The target was an IclR-ED domain-containing protein from Actinomycetes.

Target sequence: MPMHCTATGKVLLAFGPRNLVEEVLASPLERRTPHTVNAPGVLLNELARAKANGYAVEYEQTRVGYASVAIPLTGATGFTTGALSITAPTFRADVDKYAGLLAMVSHRITKTISAMRSSAGVP

Starting minibinder sequence: QEIRIRLQFIAEDGGRVPLHLTAIVKSDDPKDLDKKILEAADAFEKGLELFLKLAKKGKVKKKKKSKYEPEVEEESDYLMKLFYVVRSQ

Computed backbone of the complex, before any changes:
Amino acid sequence: MPMHCTATGKVLLAFGPRNLVEEVLASPLERRTPHTVNAPGVLLNELARAKANGYAVEYEQTRVGYASVAIPLTGATGFTTGALSITAPTFRADVDKYAGLLAMVSHRITKTISAMRSSAGVP
Amino acid sequence: QEIRIRLQFIAEDGGRVPLHLTAIVKSDDPKDLDKKILEAADAFEKGLELFLKLAKKGKVKKKKKSKYEPEVEEESDYLMKLFYVVRSQ
């Protein structure tokens, strides 16, 4: 699953380790659909927007007819430990609704992870 | 309407096995669809919690295989399959 064109990949690139973007850009960016962003400058702008918005959206970049919304799962160090996404047919994709649902789920998951760390005596 | 919900979890400290969970949710009723999304999220939360418990006990093997799926062998692979099967279909 190429990171440059998936919503989860864009989240991991925007919120993840410093060198991950360099690693991805060191390889050819595969064009999976006519809509795939495979120009480095355009990708970097998408990542900046995702960081500003707190979520990433991709429209038909991975598969024609489908759009995805993703958000980060943020760890204790401030870097993402993962991503959570919803993929739906483009004509039915409700980005604002999905971003809201994902934010609620992410909050629950982050809280559960923190509770597990607290039970071990470390906040 | 058919939607796919995916959880991808990657360890921060490098070298832990990534976890990918996918649920396919189907419904023609928007309110029922919302409910099923939240149920899948609950299953993902429980699955992640169990995965982290097993990883803490050293029961999840660390191995690089594919960018898109972890290689797990015994109990971890079983738990991933279990959570895929529990999805709301």

All structures were computed rather than measured, so every effect on binding should be read as a prediction.

## Round 1: Positions 6, 45 and 52

The first substitutions were R6->Y/E45->R/L52->I. In the binder's first strand, R6 paired backbones with target S85. In its first helix, E45 lay against target R108, I109 and T112, with a salt bridge to R108 and a hydrogen bond to T112, while L52 met target M116.

Predicted binding was about unchanged, and the starting sequence remained the working design. Y6 kept the pairing, R45 faced the like charge of R108, and I52 reached T112 as well as M116. The salt bridge therefore seemed dispensable, unless the other substitutions compensated.

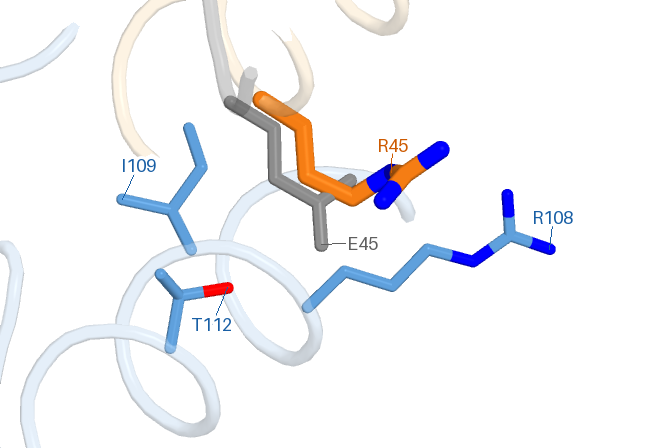
E45->R beside target R108, I109 and T112, with the old side chain gray, the new one orange and target residues blue. Dashes in these pictures mark polar contacts in a single prediction; the description keeps to bonds found in a majority of the models.

## Round 2: Positions 2 and 10

E2->K/I10->Q altered both ends of the strand. E2 had grazed target A88 and P89, while I10 had touched target L12 and paired backbones with T81.

The variant was predicted to bind better and became the working design. The pose shifted: K2 brushed only P89, Q10 kept the pairing but left L12, and binder L7 gained contact with target L73. The strand may have seated better, though neither substitution could be credited alone.

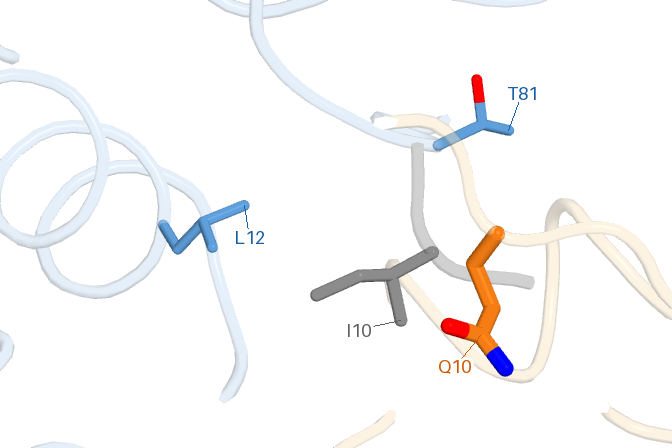
I10->Q near target L12 and T81.

## Round 3: Position 48

L48->F enlarged a helix residue that rested against target I113.

This came out behind in the prediction. F48 still met I113, but the pose moved and binder I5 lost target I86, suggesting that the ring was too bulky to fit without displacing the binder.

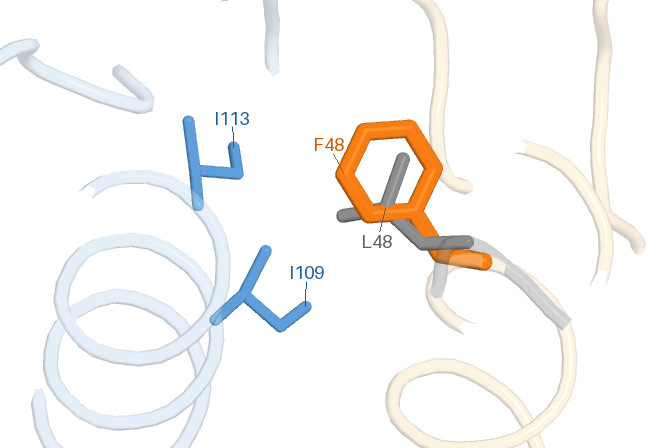
L48->F beside target I109 and I113.

## Round 4: Positions 6, 7 and 52

Next came R6->Q/L7->F/L52->R. R6 had paired with target S85, its strand neighbor L7 had nestled against target L73 and L84, and L52 had covered target M116.

The model made binding far less likely and gave no reliable pose. Crowding by F7 or a charge beside M116 were plausible but inseparable causes.

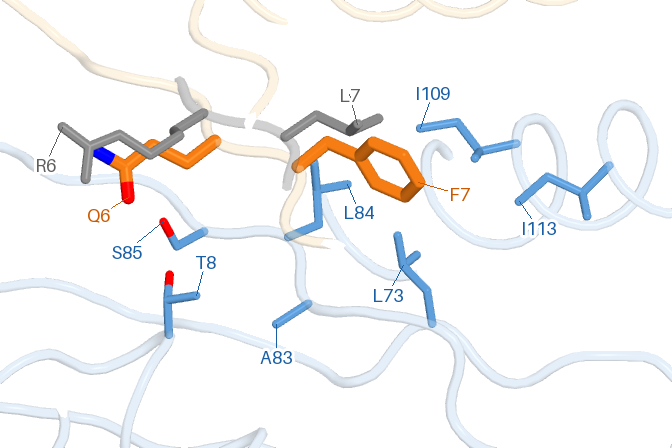
L7->F and R6->Q among target residues including L73, L84 and S85.

## Round 5: Position 10

Q10->E introduced a negative charge where the strand paired backbones with target T81.

The variant was predicted to bind more tightly and became the working design. E10 kept the same pairing, so the contacts did not explain the gain.

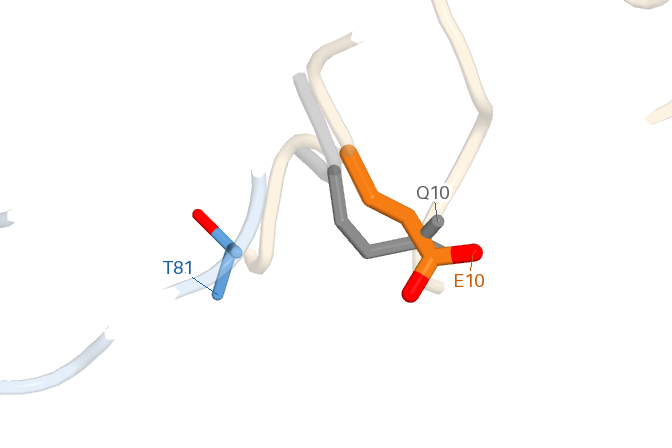
Q10->E beside target T81.

## Round 6: Position 4

R4->I replaced a strand residue whose backbone hydrogen-bonded to that of target T87.

The prediction hardly moved, and the substitution was not kept. I4 preserved the bond, which needs no particular side chain, although binder I5, I37 and K56 lost contact with target I86, L101 and A120, respectively.

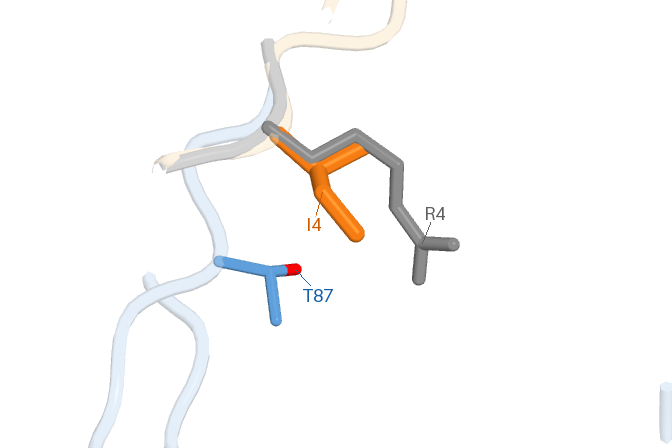
R4->I beside target T87.

## Round 7: Position 30

P30->E changed a helix residue that only skimmed target K97.

The variant came out level in the prediction and was set aside. E30 formed salt bridges with target R92 and K97, while binder I37 lost target L101. Such charge pairs may add little when they must compete with water.

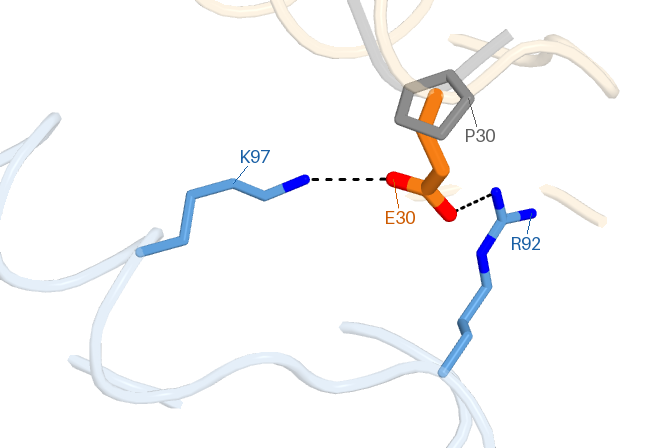
P30->E near target R92 and K97.

## Round 8: Positions 7 and 10

In L7->V/E10->L, the original strand residues had contacted target L73 and L84 (L7) and the backbone of T81 (E10).

Together they were predicted to impair binding severely. V7 reached L84 but not L73, and binder F44 moved from L84 to target I109. L10 kept the pairing and touched target L12. A gap at position 7, the lost charge at 10, or both could have been responsible.

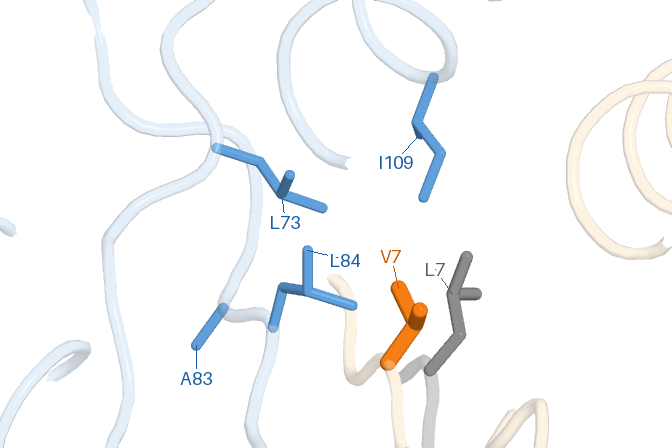
L7->V among target L73, A83, L84 and I109.

## Round 9: Positions 4, 12 and 44

R4->I/E12->Q/F44->D spanned strand, loop and helix. R4 had paired with target T87, E12 had lightly touched target F79, T81 and R117, and F44 had leaned on target L84.

Predicted binding was far worse, with no dependable pose. Since R4->I alone had been tolerated, suspicion fell on the others, especially the aspartate placed at a hydrophobic contact.

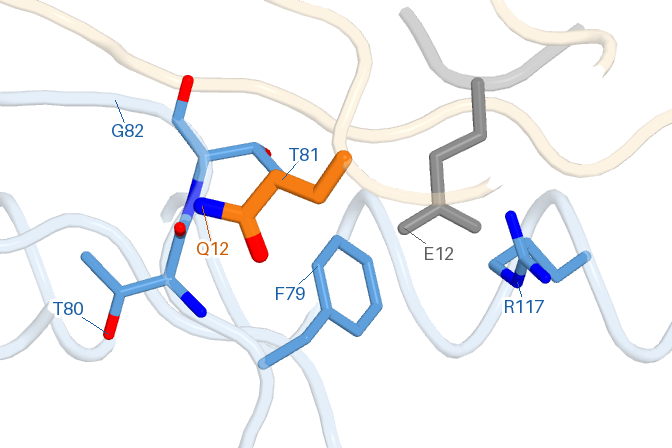
E12->Q near target F79, T81 and R117, with the variant laid onto the earlier pose.

## Round 10: Positions 7 and 34

L7->A/D34->E shortened the strand residue against target L73 and L84 and lengthened the helix residue salt-bridged to target K97.

The variant was predicted to bind more weakly. A7 merely grazed target A83 and L84, while E34 exchanged K97 for contact with target L101. Binder K56 gained a hydrogen bond to the backbone of target M116. Lost hydrophobic packing at position 7 was a likely cause, though the broken salt bridge could not be excluded here.

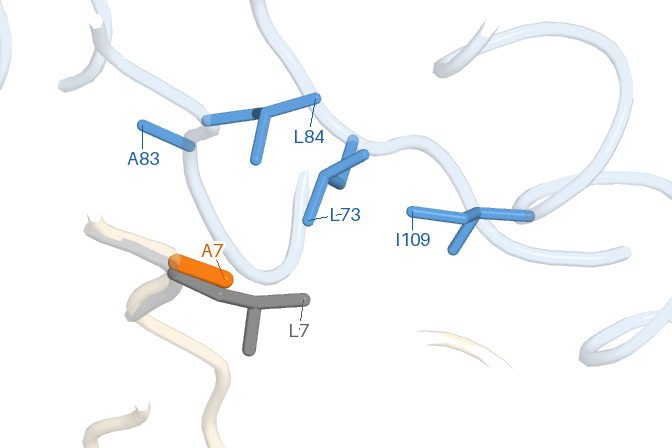
L7->A among target L73, A83, L84 and I109.

## Round 11: Positions 34, 45 and 48

D34->Y/E45->W/L48->M lay entirely in the helix. D34 had formed a salt bridge with target K97, E45 had engaged target R108, I109 and T112, and L48 had touched target I113.

This variant came out far behind in the prediction, without a credible pose. Adding large aromatic groups while removing salt bridges may have overwhelmed the helix face.

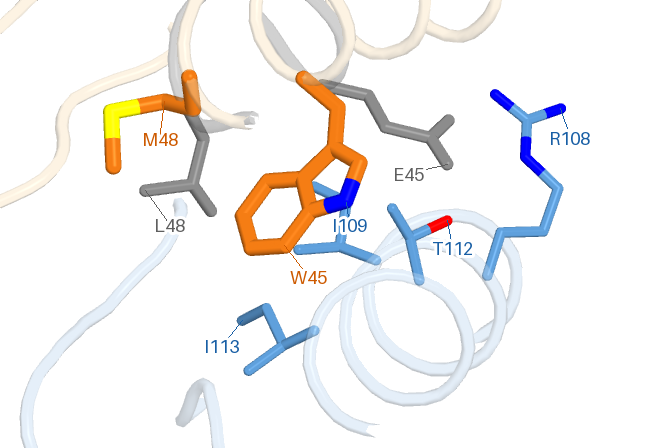
E45->W and L48->M near target R108, I109, T112 and I113, with the variant laid onto the earlier pose.

## Round 12: Positions 12 and 49

E12->K/E49->D reversed the loop charge near target F79, T81 and R117 and shortened a helix residue lying across target T112 and M116.

The pair was predicted to bind far worse. In a shifted pose, K12 made no stable target contact and D49 retained only M116. Repulsion between K12 and R117, or the shorter reach of aspartate, might have contributed.

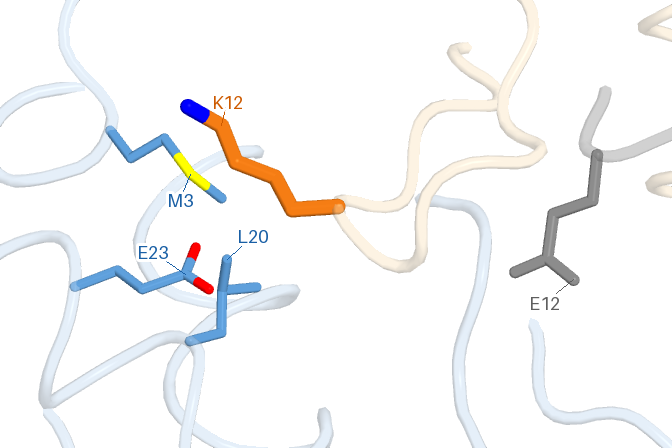
E12->K with target M3, L20 and E23, showing the old binder laid onto the new pose.

## Round 13: Positions 6 and 44

R6->K/F44->P affected the strand residue paired with target S85 and the helix residue contacting target L84.

Binding became much less likely, by the model, and no pose could be trusted. Lysine was a conservative replacement, so the likelier cause was proline, which removes the aromatic ring and tends to disrupt helices.

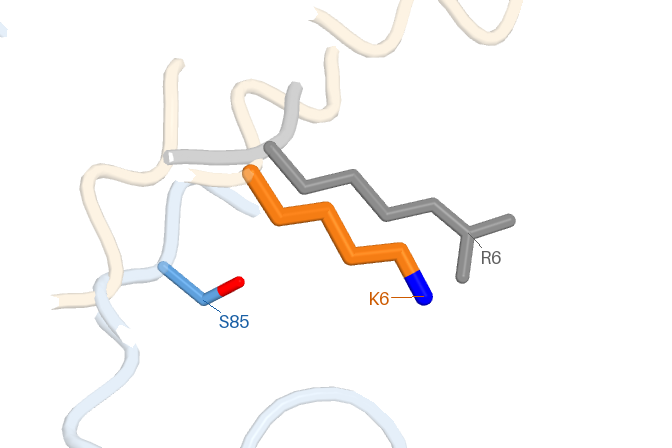
R6->K beside target S85, with the variant laid onto the earlier pose.

## Round 14: Positions 8, 46 and 47

In Q8->F/K46->E/G47->Q, strand residue Q8 had paired backbones with target A83, whereas helix residues K46 and G47 had no lasting target contact.

The combination was predicted to improve binding and became the working design. F8 kept the pairing and laid its ring against target L12 and G82, although binder L38 lost target L101. E46 and Q47 stayed off the interface. The new hydrophobic contact could explain the gain, but so could a steadier helix after the removal of glycine.

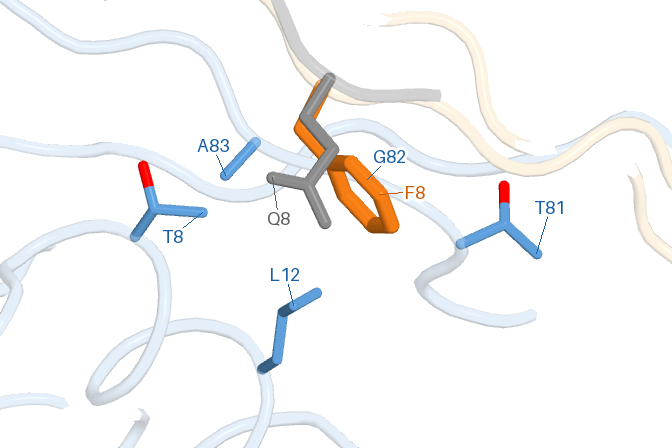
Q8->F among target T8, L12, T81, G82 and A83.

## Round 15: Positions 6 and 49

R6->G/E49->K removed the side chain at the strand pairing with target S85 and reversed the helix charge beside target T112 and M116.

Predicted binding stayed about the same, as did the working design. Both positions kept their contacts, though binder F8 lost target G82 and F44 lost L84. Position 6 apparently contributed through its backbone, and position 49 perhaps through length more than charge.

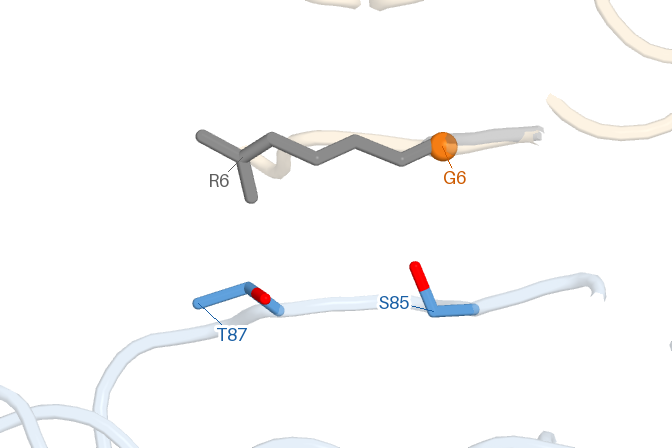
R6->G near target S85 and T87.

## Round 16: Position 48

L48->S put a small polar residue at the helix contact with target I113.

The variant was predicted to bind worse. S48 lost I113 and only brushed target I109, while binder E10 switched its pairing from target T81 to T80. Considered with L48->F, this suggested a site that needed a medium-sized hydrophobic side chain.

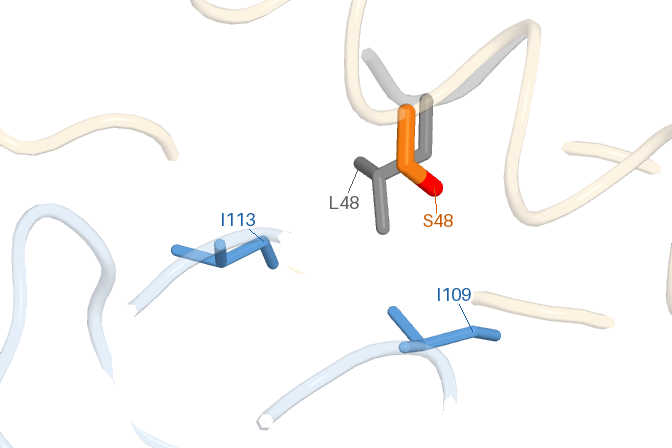
L48->S near target I109 and I113.

## Round 17: Positions 5, 38 and 56

I5->L/L38->F/K56->F changed a strand residue touching target I86 and helix residues that met target M104 (L38) and grazed M116 (K56).

The design fell behind in the prediction despite broader contacts at these positions. L5 added target L84, F38 added L101 and V105, and F56 lay against M116, R117 and A120. However, binder F8 lost target G82 and F9 lost L73, so the added bulk may have unsettled the strand.

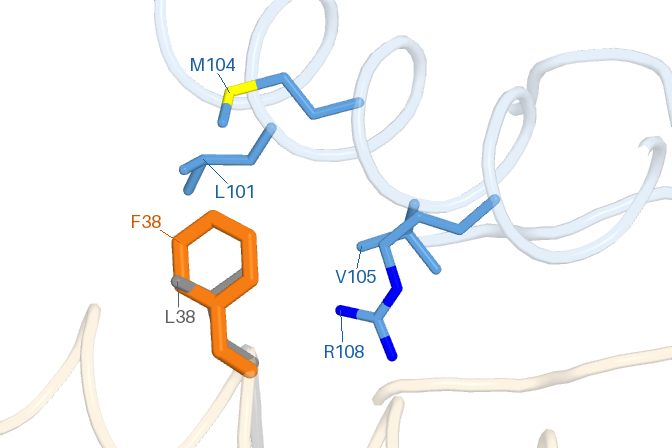
L38->F among target L101, M104, V105 and R108.

## Round 18: Position 34

D34->E, tested alone, lengthened the helix residue salt-bridged to target K97.

It made no appreciable difference to predicted binding and was not kept. E34 again traded K97 for target L101, which pointed to L7->A as the main cause of the loss in round 10, albeit on an earlier working design.

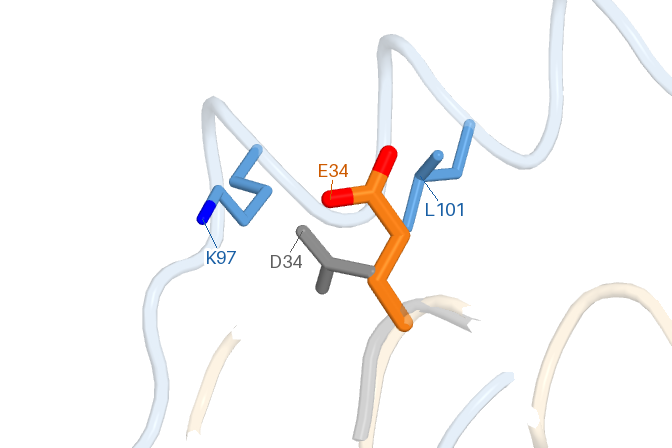
D34->E near target K97 and L101.

## The final design

The best design came from round 14. It carried E2->K/Q8->F/I10->E/K46->E/G47->Q and was predicted to bind far better than the start, with a confidently modeled interface.

Final sequence: QKIRIRLFFEAEDGGRVPLHLTAIVKSDDPKDLDKKILEAADAFEEQLELFLKLAKKGKVKKKKKSKYEPEVEEESDYLMKLFYVVRSQ

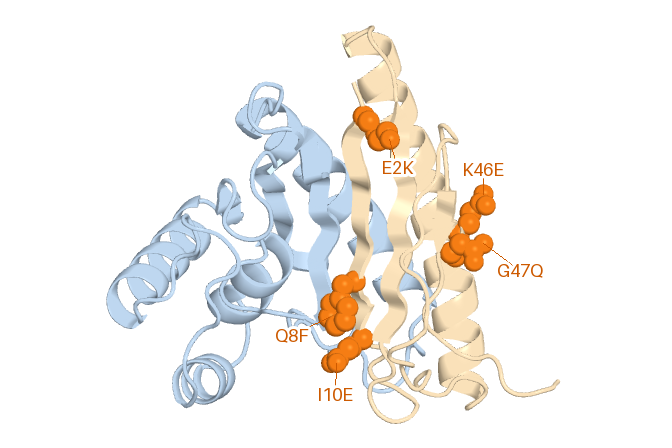
The final complex, with the target pale blue, the binder pale orange and side chains that differ from the start as orange spheres.

The predictions favored a binder strand paired with target T81, A83, S85 and T87, flanked by a helix covering the target surface from K97 to M116. The clearest side-chain preferences were for leucine at binder position 7, against target L73 and L84, and at 48, against I113. Glutamate was preferred to glutamine at 10. Phenylalanine at 8, against target L12 and G82, and at 44, against L84, was supported only by combined substitutions. Binder I3, I5, F9, I37, L38, A41 and L52 completed the hydrophobic surface.

Binder positions 4 and 6 appeared to need mainly their backbones, and salt bridges from 30, 34 and 45 seemed optional. The predictions argued against shrinking or enlarging the leucines at 7 and 48 and, less conclusively, against aspartate or proline at 44, replacing E12, or adding several aromatic residues to the helix at once.